User: How can an antibody grip a site where small hydrophobic patches sit among lysines, arginines and exposed polar loops? The target is a Staphylococcus protein with a ribosomal eL8/eL30/eS12/Gadd45 domain.

Target: MTKEQIFNFLGLAMRARKVKVGESVLISEIKKRNIKLVILSTDASDNAKKNIKNKCDTYHVPFRVFGTRVELGQSLGKEERVNVGVTDSGFSKKLMSMIDEYCKE

Starting Fv: VH: EVQLVQSGAEVKKPGSSVKVSCKASGGIFSDYTYSWVRQAPGQGLEWMGAIFFILGKINYAQKFQGRVTITADESTSTAYMELSSLRSEDTAVYYCARNGKVSDLLAYWGQGTLVTVSS VL: NFMLTQPHSVSESPGKTVTISCTRSSGKISLYNIQWYQQRPGSAPTTVIYEDKKRPSGVPDRFSGSIDSSSNSASLTISGLKTEDEADYYCQSFDYLILISIFGGGTKLTVL

Structure prediction before any mutation:
């Protein structure tokens, strides 16, 4: 499993309209139980990581740290993104599997 | 309200082709995936393929590759499935189905179209 | 590609509980959503379970779904069986990487 494969699949989820971005949007959608996975960039500030992680823990949303903000933004055809929310359970399960496989090594 | 209305029953000879239509209402036609599923008499459901509008892709189950063609007309909100080189074992009810909010769920189904292949 | 294997038929008495299995041939079942459809004779399928365990609006809570990773299988459980539950039941899964959907072979439920 490569980083490029993971970013390509995240891009597929975006084209399928199953991705939300922006911290305030994500927190709102997490509270509504609409987010199935949060991906936070590796270069997010410690405060941003803690804030989003705490919300994910409270609402039982899976959380992963993966990709730089530039890499995440590029995978979505966007500018830099500190955080990404996946709204579809099928895409979420597969993304988590791909990230976890990549990170085992 | 989501509705999928299919064309009527057809009787075909072996070696010919059939084209089944599926007119969709409810929502924006090109926001969804339209799948074709068939069911031979007394048998199970068999996925044939789908048009994934958001992804700009059409994909077929390997069993039907080369014989099935899925198309659509956005101006009439109608999906089509054409099966060529018909055989008696292609006698079946053909369904169209559309996803809802969940992308991999076949949430809405047409009424089915019986295609009978006999000499 | 993968296969989903279901028992051909199951039967049970009204008021009892039945479980229908769906075993995935390759890949971990927990990495995919499993849907369950009910089909009565002469009708199109309707959803009874999606995303492994969720019920659509209008489906009674006596229908439940579960996943068993050790046997690589999903299950549909129907408690308090009613005669109207007599139908064919199909599991279904979709692979987002190859854009293929697969149905199980179907299970005929008879309520005696």
């Amino acid at each position: 499993m490569t980083k490029e494969q993971i970013f390509n699949f995240l891009g597929l989820a975006m084209r399928a309209r199953k991705v939300k971005v922006g911290e305030s949007v994500l927190i709102s959608e997490i509270k509504k139980r609409n987010i199935k996975l949060v991906i936070l960039s590796t270069d997010a500030s410690d405060n941003a990581k803690k804030n989003i992680k705490n919300k994910c823990d409270t609402y039982h949303v899976p959380f992963r740290v993966f990709g730089t903000r530039v890499e995440l933004g590029q995978s979505l055809g966007k500018e830099e993104r500190v955080n990404v929310g996946v709204t579809d359970s099928g895409f979420s399960k597969k993304l988590m599997s791909m990230i976890d496989e990549y990170c085992k090594e | 309200e989501v509705q999928l209305v299919q064309s009527g029953a057809e009787v075909k000879k072996p070696g010919s082709s059939v084209k089944v239509s599926c007119k969709a209402s409810g929502g924006i036609f090109s926001d969804y995936t339209y799948s074709w599923v068939r069911q031979a008499p007394g048998q199970g459901l068999e996925w044939m393929g789908a048009i994934f509008f958001i992804l700009g892709k059409i994909n077929y189950a390997q069993k039907f590759q080369g014989r099935v063609t899925i198309t659509a007309d956005e101006s009439t909100s109608t999906a089509y499935m054409e099966l060529s080189s018909l055989r008696s074992e292609d006698t079946a009810v053909y369904y169209c189905a559309r996803n809802g909010k969940v992308s991999d769920l076949l949430a809405y189904w047409g009424q089915g179209t019986l295609v009978t292949v006999s000499s | 590609n993968f296969m989903l294997t279901q028992p051909h038929s199951v039967s049970e008495s009204p008021g009892k509980t039945v479980t229908i299995s769906c075993t995935r041939s390759s890949g971990k079942i927990s990495l995919y959503n499993i849907q369950w459809y009910q089909q009565r004779p002469g009708s199109a399928p309707t959803t009874v379970i999606y995303e492994d365990k969720k019920r659509p609006s209008g489906v009674p809570d006596r229908f439940s779904g579960s996943i068993d990773s050790s046997s690589n299988s999903a299950s549909l459980t129907i408690s308090g069986l009613k005669t109207e539950d007599e139908a064919d039941y199909y599991c279904q899964s979709f692979d987002y990487l190859i854009l293929i959907s697969i149905f199980g072979g179907g299970t005929k439920l008879t309520v005696l």

Expert: It has to cover nonpolar surface while giving partners to the polar groups it takes out of water. All structures and outcomes here are computed rather than measured, so real binding may differ. Numbering is sequential along each chain, and residues not marked heavy or light are the target's.

User: The first candidate swaps heavy Val102 to Asn in CDR-H3 and light Leu31 to Trp in CDR-L1. The valine grazes Asp88, and the leucine rests against Ser97. Is it likely to be stickier?

Expert: Yes, it is predicted to be stickier, and it becomes the incumbent, the base for further swaps. Heavy Asn102 hydrogen-bonds to Lys18, contacts Thr87 and pairs backbones with Ser89, while light Trp31 stays against Ser97. Light Lys28 gains a salt bridge to Glu101 and light Ser30 a backbone bond to Ser97, though hydrogen bonds to Asp88 and Lys93 are lost. An amide plausibly suits the polar target loop, but neither swap can be credited alone.

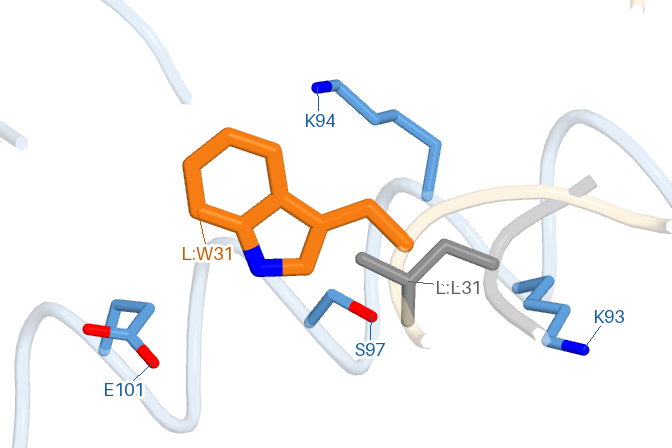
Light Leu31 to Trp, with the old side chain gray, the new one orange, and target Lys93, Lys94, Ser97 and Glu101 blue. Each close-up shows one of several predicted models, with close polar atoms joined by dashes; the discussion ignores those that don't recur across predictions.

User: Light Asp52 in CDR-L2 forms a salt bridge with Lys93. How would light Asp52 to Asn change the interaction?

Expert: It is expected to weaken it greatly. No reliable binding arrangement emerges. Asparagine is similar in size but neutral, which suggests that the charge matters.

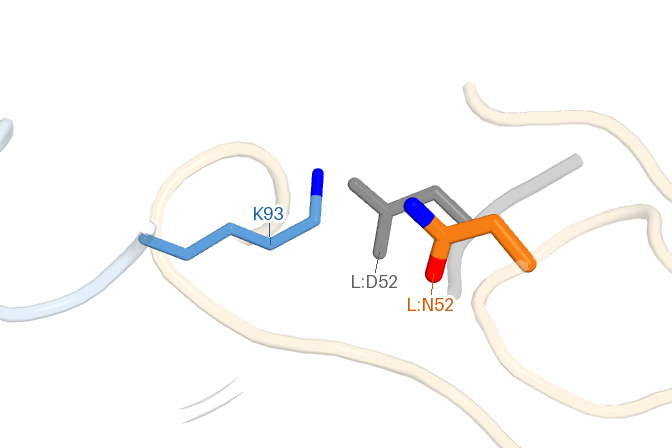
Light Asp52 to Asn, beside target Lys93.

User: Up, down or flat for heavy Asp104 to Ser with light Ser30 to Phe? The CDR-H3 aspartate brushes Ser89 and Gly90, and light Ser30 has its backbone bond to Ser97.

Expert: Predicted binding is far down. The antibody cannot be placed with confidence, so contacts cannot say which swap is responsible.

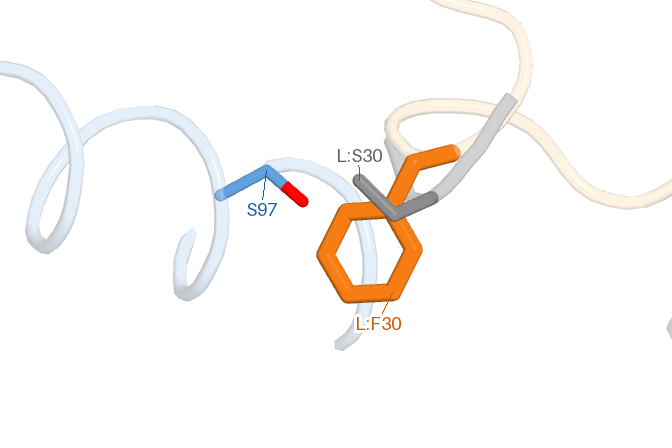
Light Ser30 to Phe, with target Ser97.

User: Is light Trp31 to Gln, replacing the ring against Ser97, likely to make it stickier?

Expert: No, binding is predicted to be about unchanged, so tryptophan stays. Glutamine touches and hydrogen-bonds to Ser97, and heavy Ser103 regains a bond to Asp88. However, heavy Asn102 loses its hydrogen bonds and the Glu101 salt bridge goes. The gains and losses may cancel.

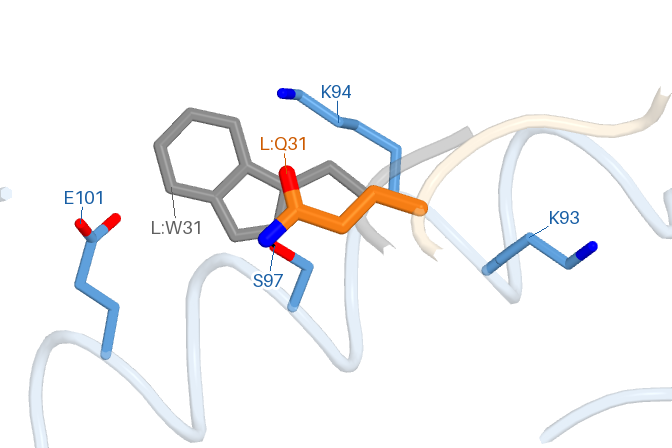
Light Trp31 to Gln, among target Lys93, Lys94, Ser97 and Glu101.

User: Light Asn33 in CDR-L1 hydrogen-bonds to Ser89. What would light Asn33 to Gly do?

Expert: It would sharply weaken the modelled interaction, leaving no dependable complex. Losing the amide probably removes an anchor, and glycine may also loosen the loop.

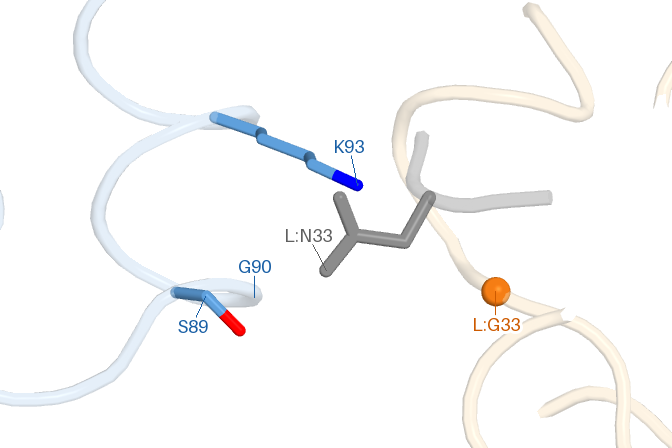
Light Asn33 to Gly, with target Ser89, Gly90 and Lys93.

User: Heavy Asn102 engages Lys18, Thr87 and Ser89, while light Asp52 pairs with Lys93. Up, down or flat for heavy Asn102 to Asp plus light Asp52 to Gln?

Expert: Steeply down in the prediction, with the docking uncertain. Neutralizing light Asp52 again could be enough to explain it, so the heavy swap cannot be judged separately.

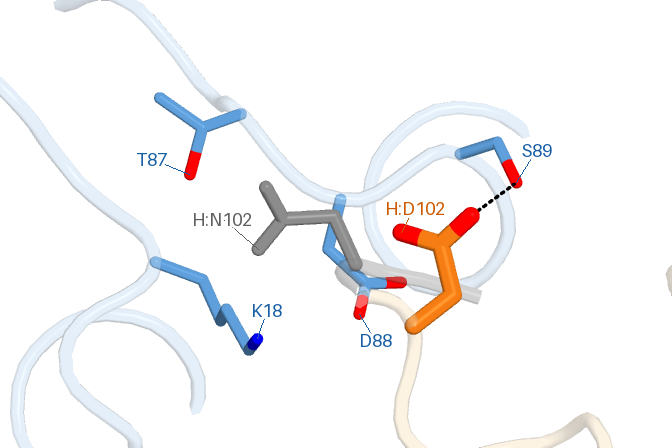
Heavy Asn102 to Asp, with target Lys18, Thr87, Asp88 and Ser89.

User: Is heavy Ile28 to Thr with light Ser30 to Glu likely stickier? The CDR-H1 isoleucine has no consistent target contact, and the serine has a backbone bond to Ser97.

Expert: No, expected binding is about the same, and the incumbent stays. Threonine also finds no lasting partner, and glutamate keeps the backbone bond, which apparently does not require serine.

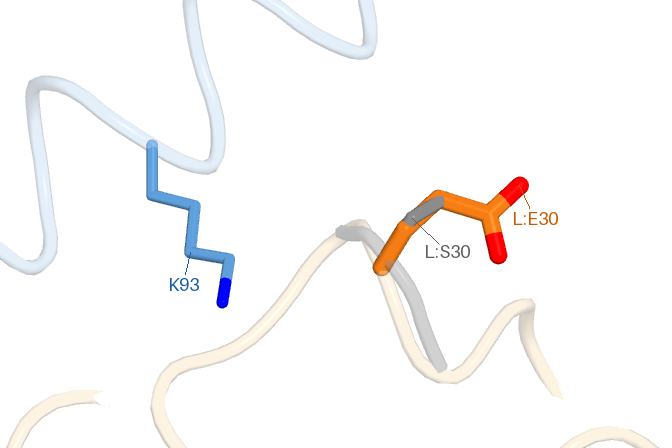
Light Ser30 to Glu, with target Lys93.

User: How would light Asn33 to Ser, replacing the amide bonded to Ser89, change the interaction?

Expert: It is predicted to weaken it severely. No trustworthy placement results. Serine can hydrogen-bond, but may be too short here.

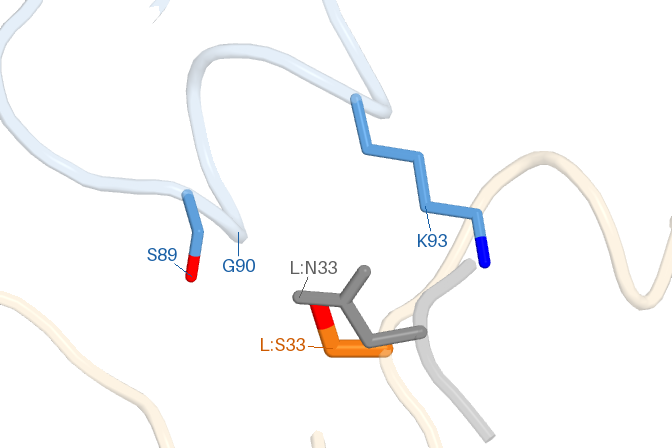
Light Asn33 to Ser, near target Ser89, Gly90 and Lys93.

User: Up, down or flat for heavy Asp104 to Leu, where the aspartate just skims Ser89 and Gly90?

Expert: Computed binding is down. Leucine only grazes Asp88 and Phe91. Despite some gains elsewhere, heavy Asn102 loses its bonds to Lys18 and Ser89, and heavy Ser103 its backbone bond to Asp88. The aspartate may help hold CDR-H3 in shape.

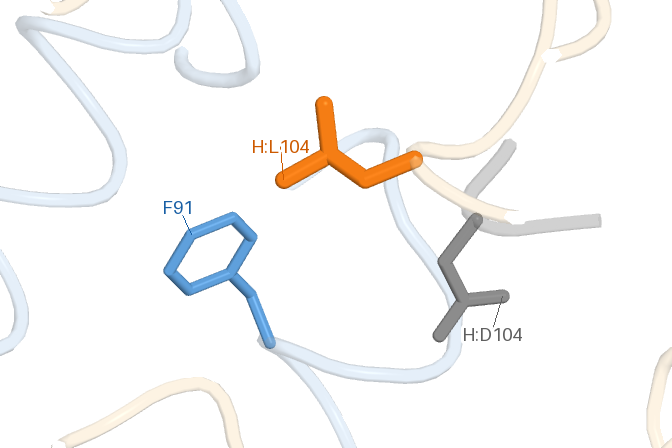
Heavy Asp104 to Leu near target Phe91, with the old binder laid onto the new pose.

User: Is light Asn33 to Glu, again changing a partner of Ser89, likely stickier?

Expert: No, it is predicted to be far less sticky, with no convincing bound structure. Alongside glycine and serine, this longer, charged residue suggests that the position needs asparagine's particular reach and bonding pattern.

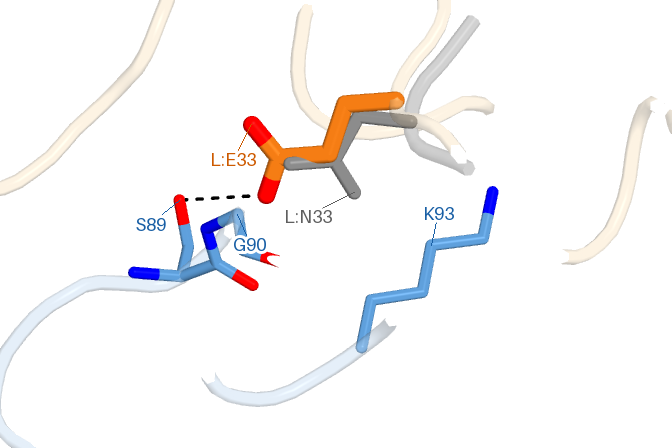
Light Asn33 to Glu, with target Ser89, Gly90 and Lys93.

User: Light Tyr96 in CDR-L3 lies against Phe9, Gly90 and Phe91 and hydrogen-bonds to Asp88. How would light Tyr96 to Ala change things?

Expert: It would weaken predicted binding. Alanine still touches both phenylalanines but loses Gly90 and Asp88, and light Ser30 loses its bond to Ser97. Tyrosine probably suits this patch by covering nonpolar surface while bonding at its polar edge.

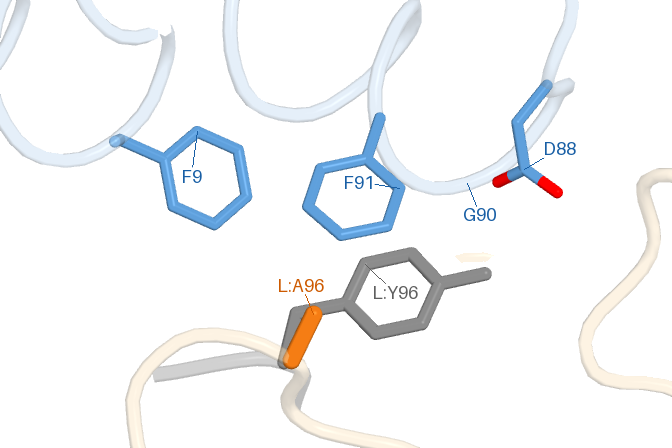
Light Tyr96 to Ala, with target Phe9, Asp88, Gly90 and Phe91.

User: Heavy Ile54 in CDR-H2 sits against Ala16. Up, down or flat for heavy Ile54 to Ala?

Expert: Up, by the prediction, and this candidate becomes the incumbent. Alanine touches the same residue, so the contacts don't explain the gain. A smaller side chain may fit more easily against the helix.

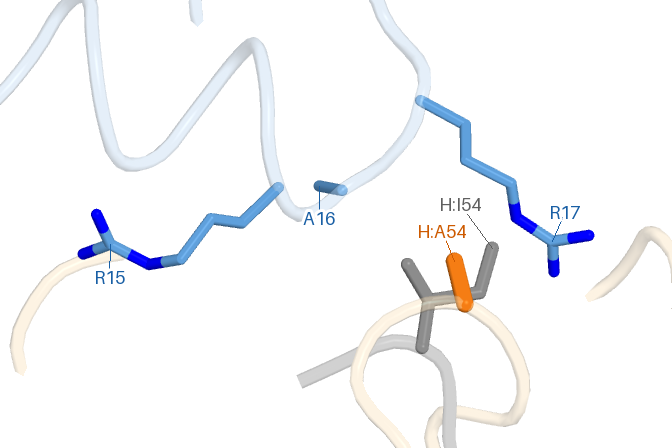
Heavy Ile54 to Ala, beside target Arg15, Ala16 and Arg17.

User: Light Tyr32 in CDR-L1 has a backbone bond to Lys93 and a hydrogen bond to Lys94. Is light Tyr32 to Lys likely stickier?

Expert: No, it is expected to be much less sticky. The complex is left uncertain, perhaps because the swap removes a ring and puts positive charge beside the target's lysines.

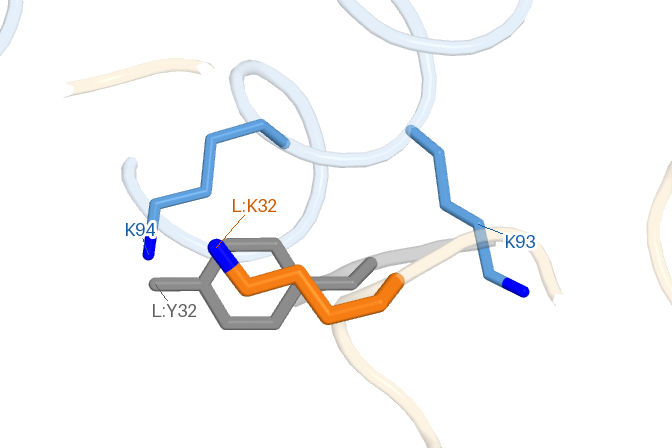
Light Tyr32 to Lys, with target Lys93 and Lys94.

User: Light Asn33 still bonds to Ser89 in this incumbent. How would light Asn33 to Ser act here?

Expert: It would greatly weaken computed binding here too. Serine merely brushes Ser89, Gly90 and Lys93, without the hydrogen bond, consistent with insufficient reach. Some packing appears elsewhere, but heavy Asp104 also comes close to the like-charged Asp88.

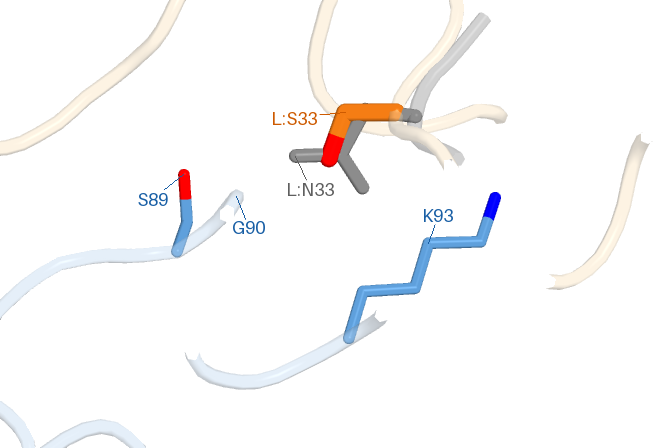
Light Asn33 to Ser, among target Ser89, Gly90 and Lys93.

User: Up, down or flat for light Ser30 to Arg, at the backbone bond to Ser97?

Expert: Predicted binding is essentially flat, so the incumbent holds. Arginine keeps that bond, as glutamate does, suggesting that charge matters little here.

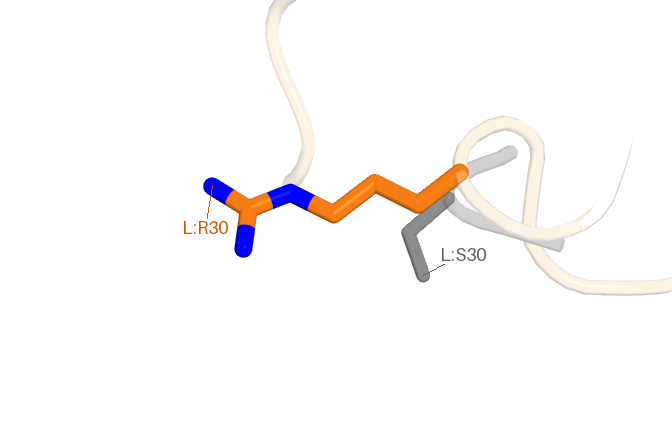
Light Ser30 to Arg, with no target residue close enough to draw.

User: Is light Ser30 to Gly, at that same contact with Ser97, likely stickier?

Expert: Yes, it is modelled as stickier and becomes the incumbent. Glycine loses the Ser97 bond and only grazes Lys93. Light Trp31 also leaves Ser97, and light Tyr32 loses its hydrogen bond to Lys94. These losses don't explain the improvement, though glycine's backbone freedom might let the loop settle with less strain.

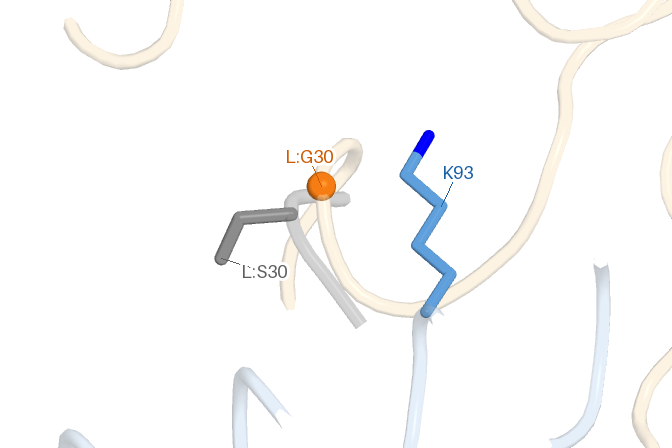
Light Ser30 to Gly, near target Lys93.

User: Which candidate ranks highest overall?

Expert: The one carrying heavy Ala54 and heavy Asn102 with light Gly30 and light Trp31. Its predicted interface is confident, and it ranks far above the start.

Final Fv: VH: EVQLVQSGAEVKKPGSSVKVSCKASGGIFSDYTYSWVRQAPGQGLEWMGAIFFALGKINYAQKFQGRVTITADESTSTAYMELSSLRSEDTAVYYCARNGKNSDLLAYWGQGTLVTVSS VL: NFMLTQPHSVSESPGKTVTISCTRSSGKIGWYNIQWYQQRPGSAPTTVIYEDKKRPSGVPDRFSGSIDSSSNSASLTISGLKTEDEADYYCQSFDYLILISIFGGGTKLTVL

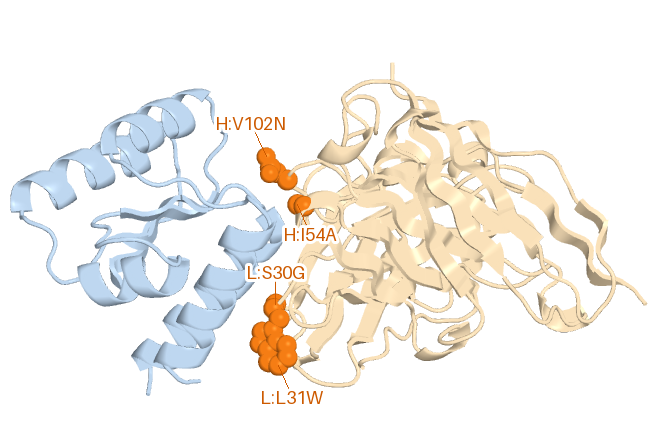
The final complex, with the target pale blue, the binder pale orange and side chains that differ from the start as orange spheres.

User: What does this target want from a binder?

Expert: The predictions favor precise polar partners around its Thr87 to Ser89 stretch. Light Asn33 and light Glu51 hydrogen-bond to Ser89, heavy Asn102 links Ser89 and Lys18, and heavy Ser103 makes a backbone bond to Asp88. Nearby, Lys93 calls for the negative charge of light Asp52.

They also favor an aromatic light Tyr96 over Phe9 and Phe91, with light Leu97 alongside and light Tyr32 against Lys94. On the helix bearing Ala16, a small heavy Ala54 is preferred beside the hydrophobic heavy Leu55. Light position 30 tolerates either charge but does best with glycine, and light position 31 accepts tryptophan or glutamine.

The predictions argue against neutralizing light Asp52, replacing light Asn33, trimming light Tyr96 or putting lysine at light position 32. They also disfavor leucine in place of heavy Asp104, even though that aspartate hardly meets the target.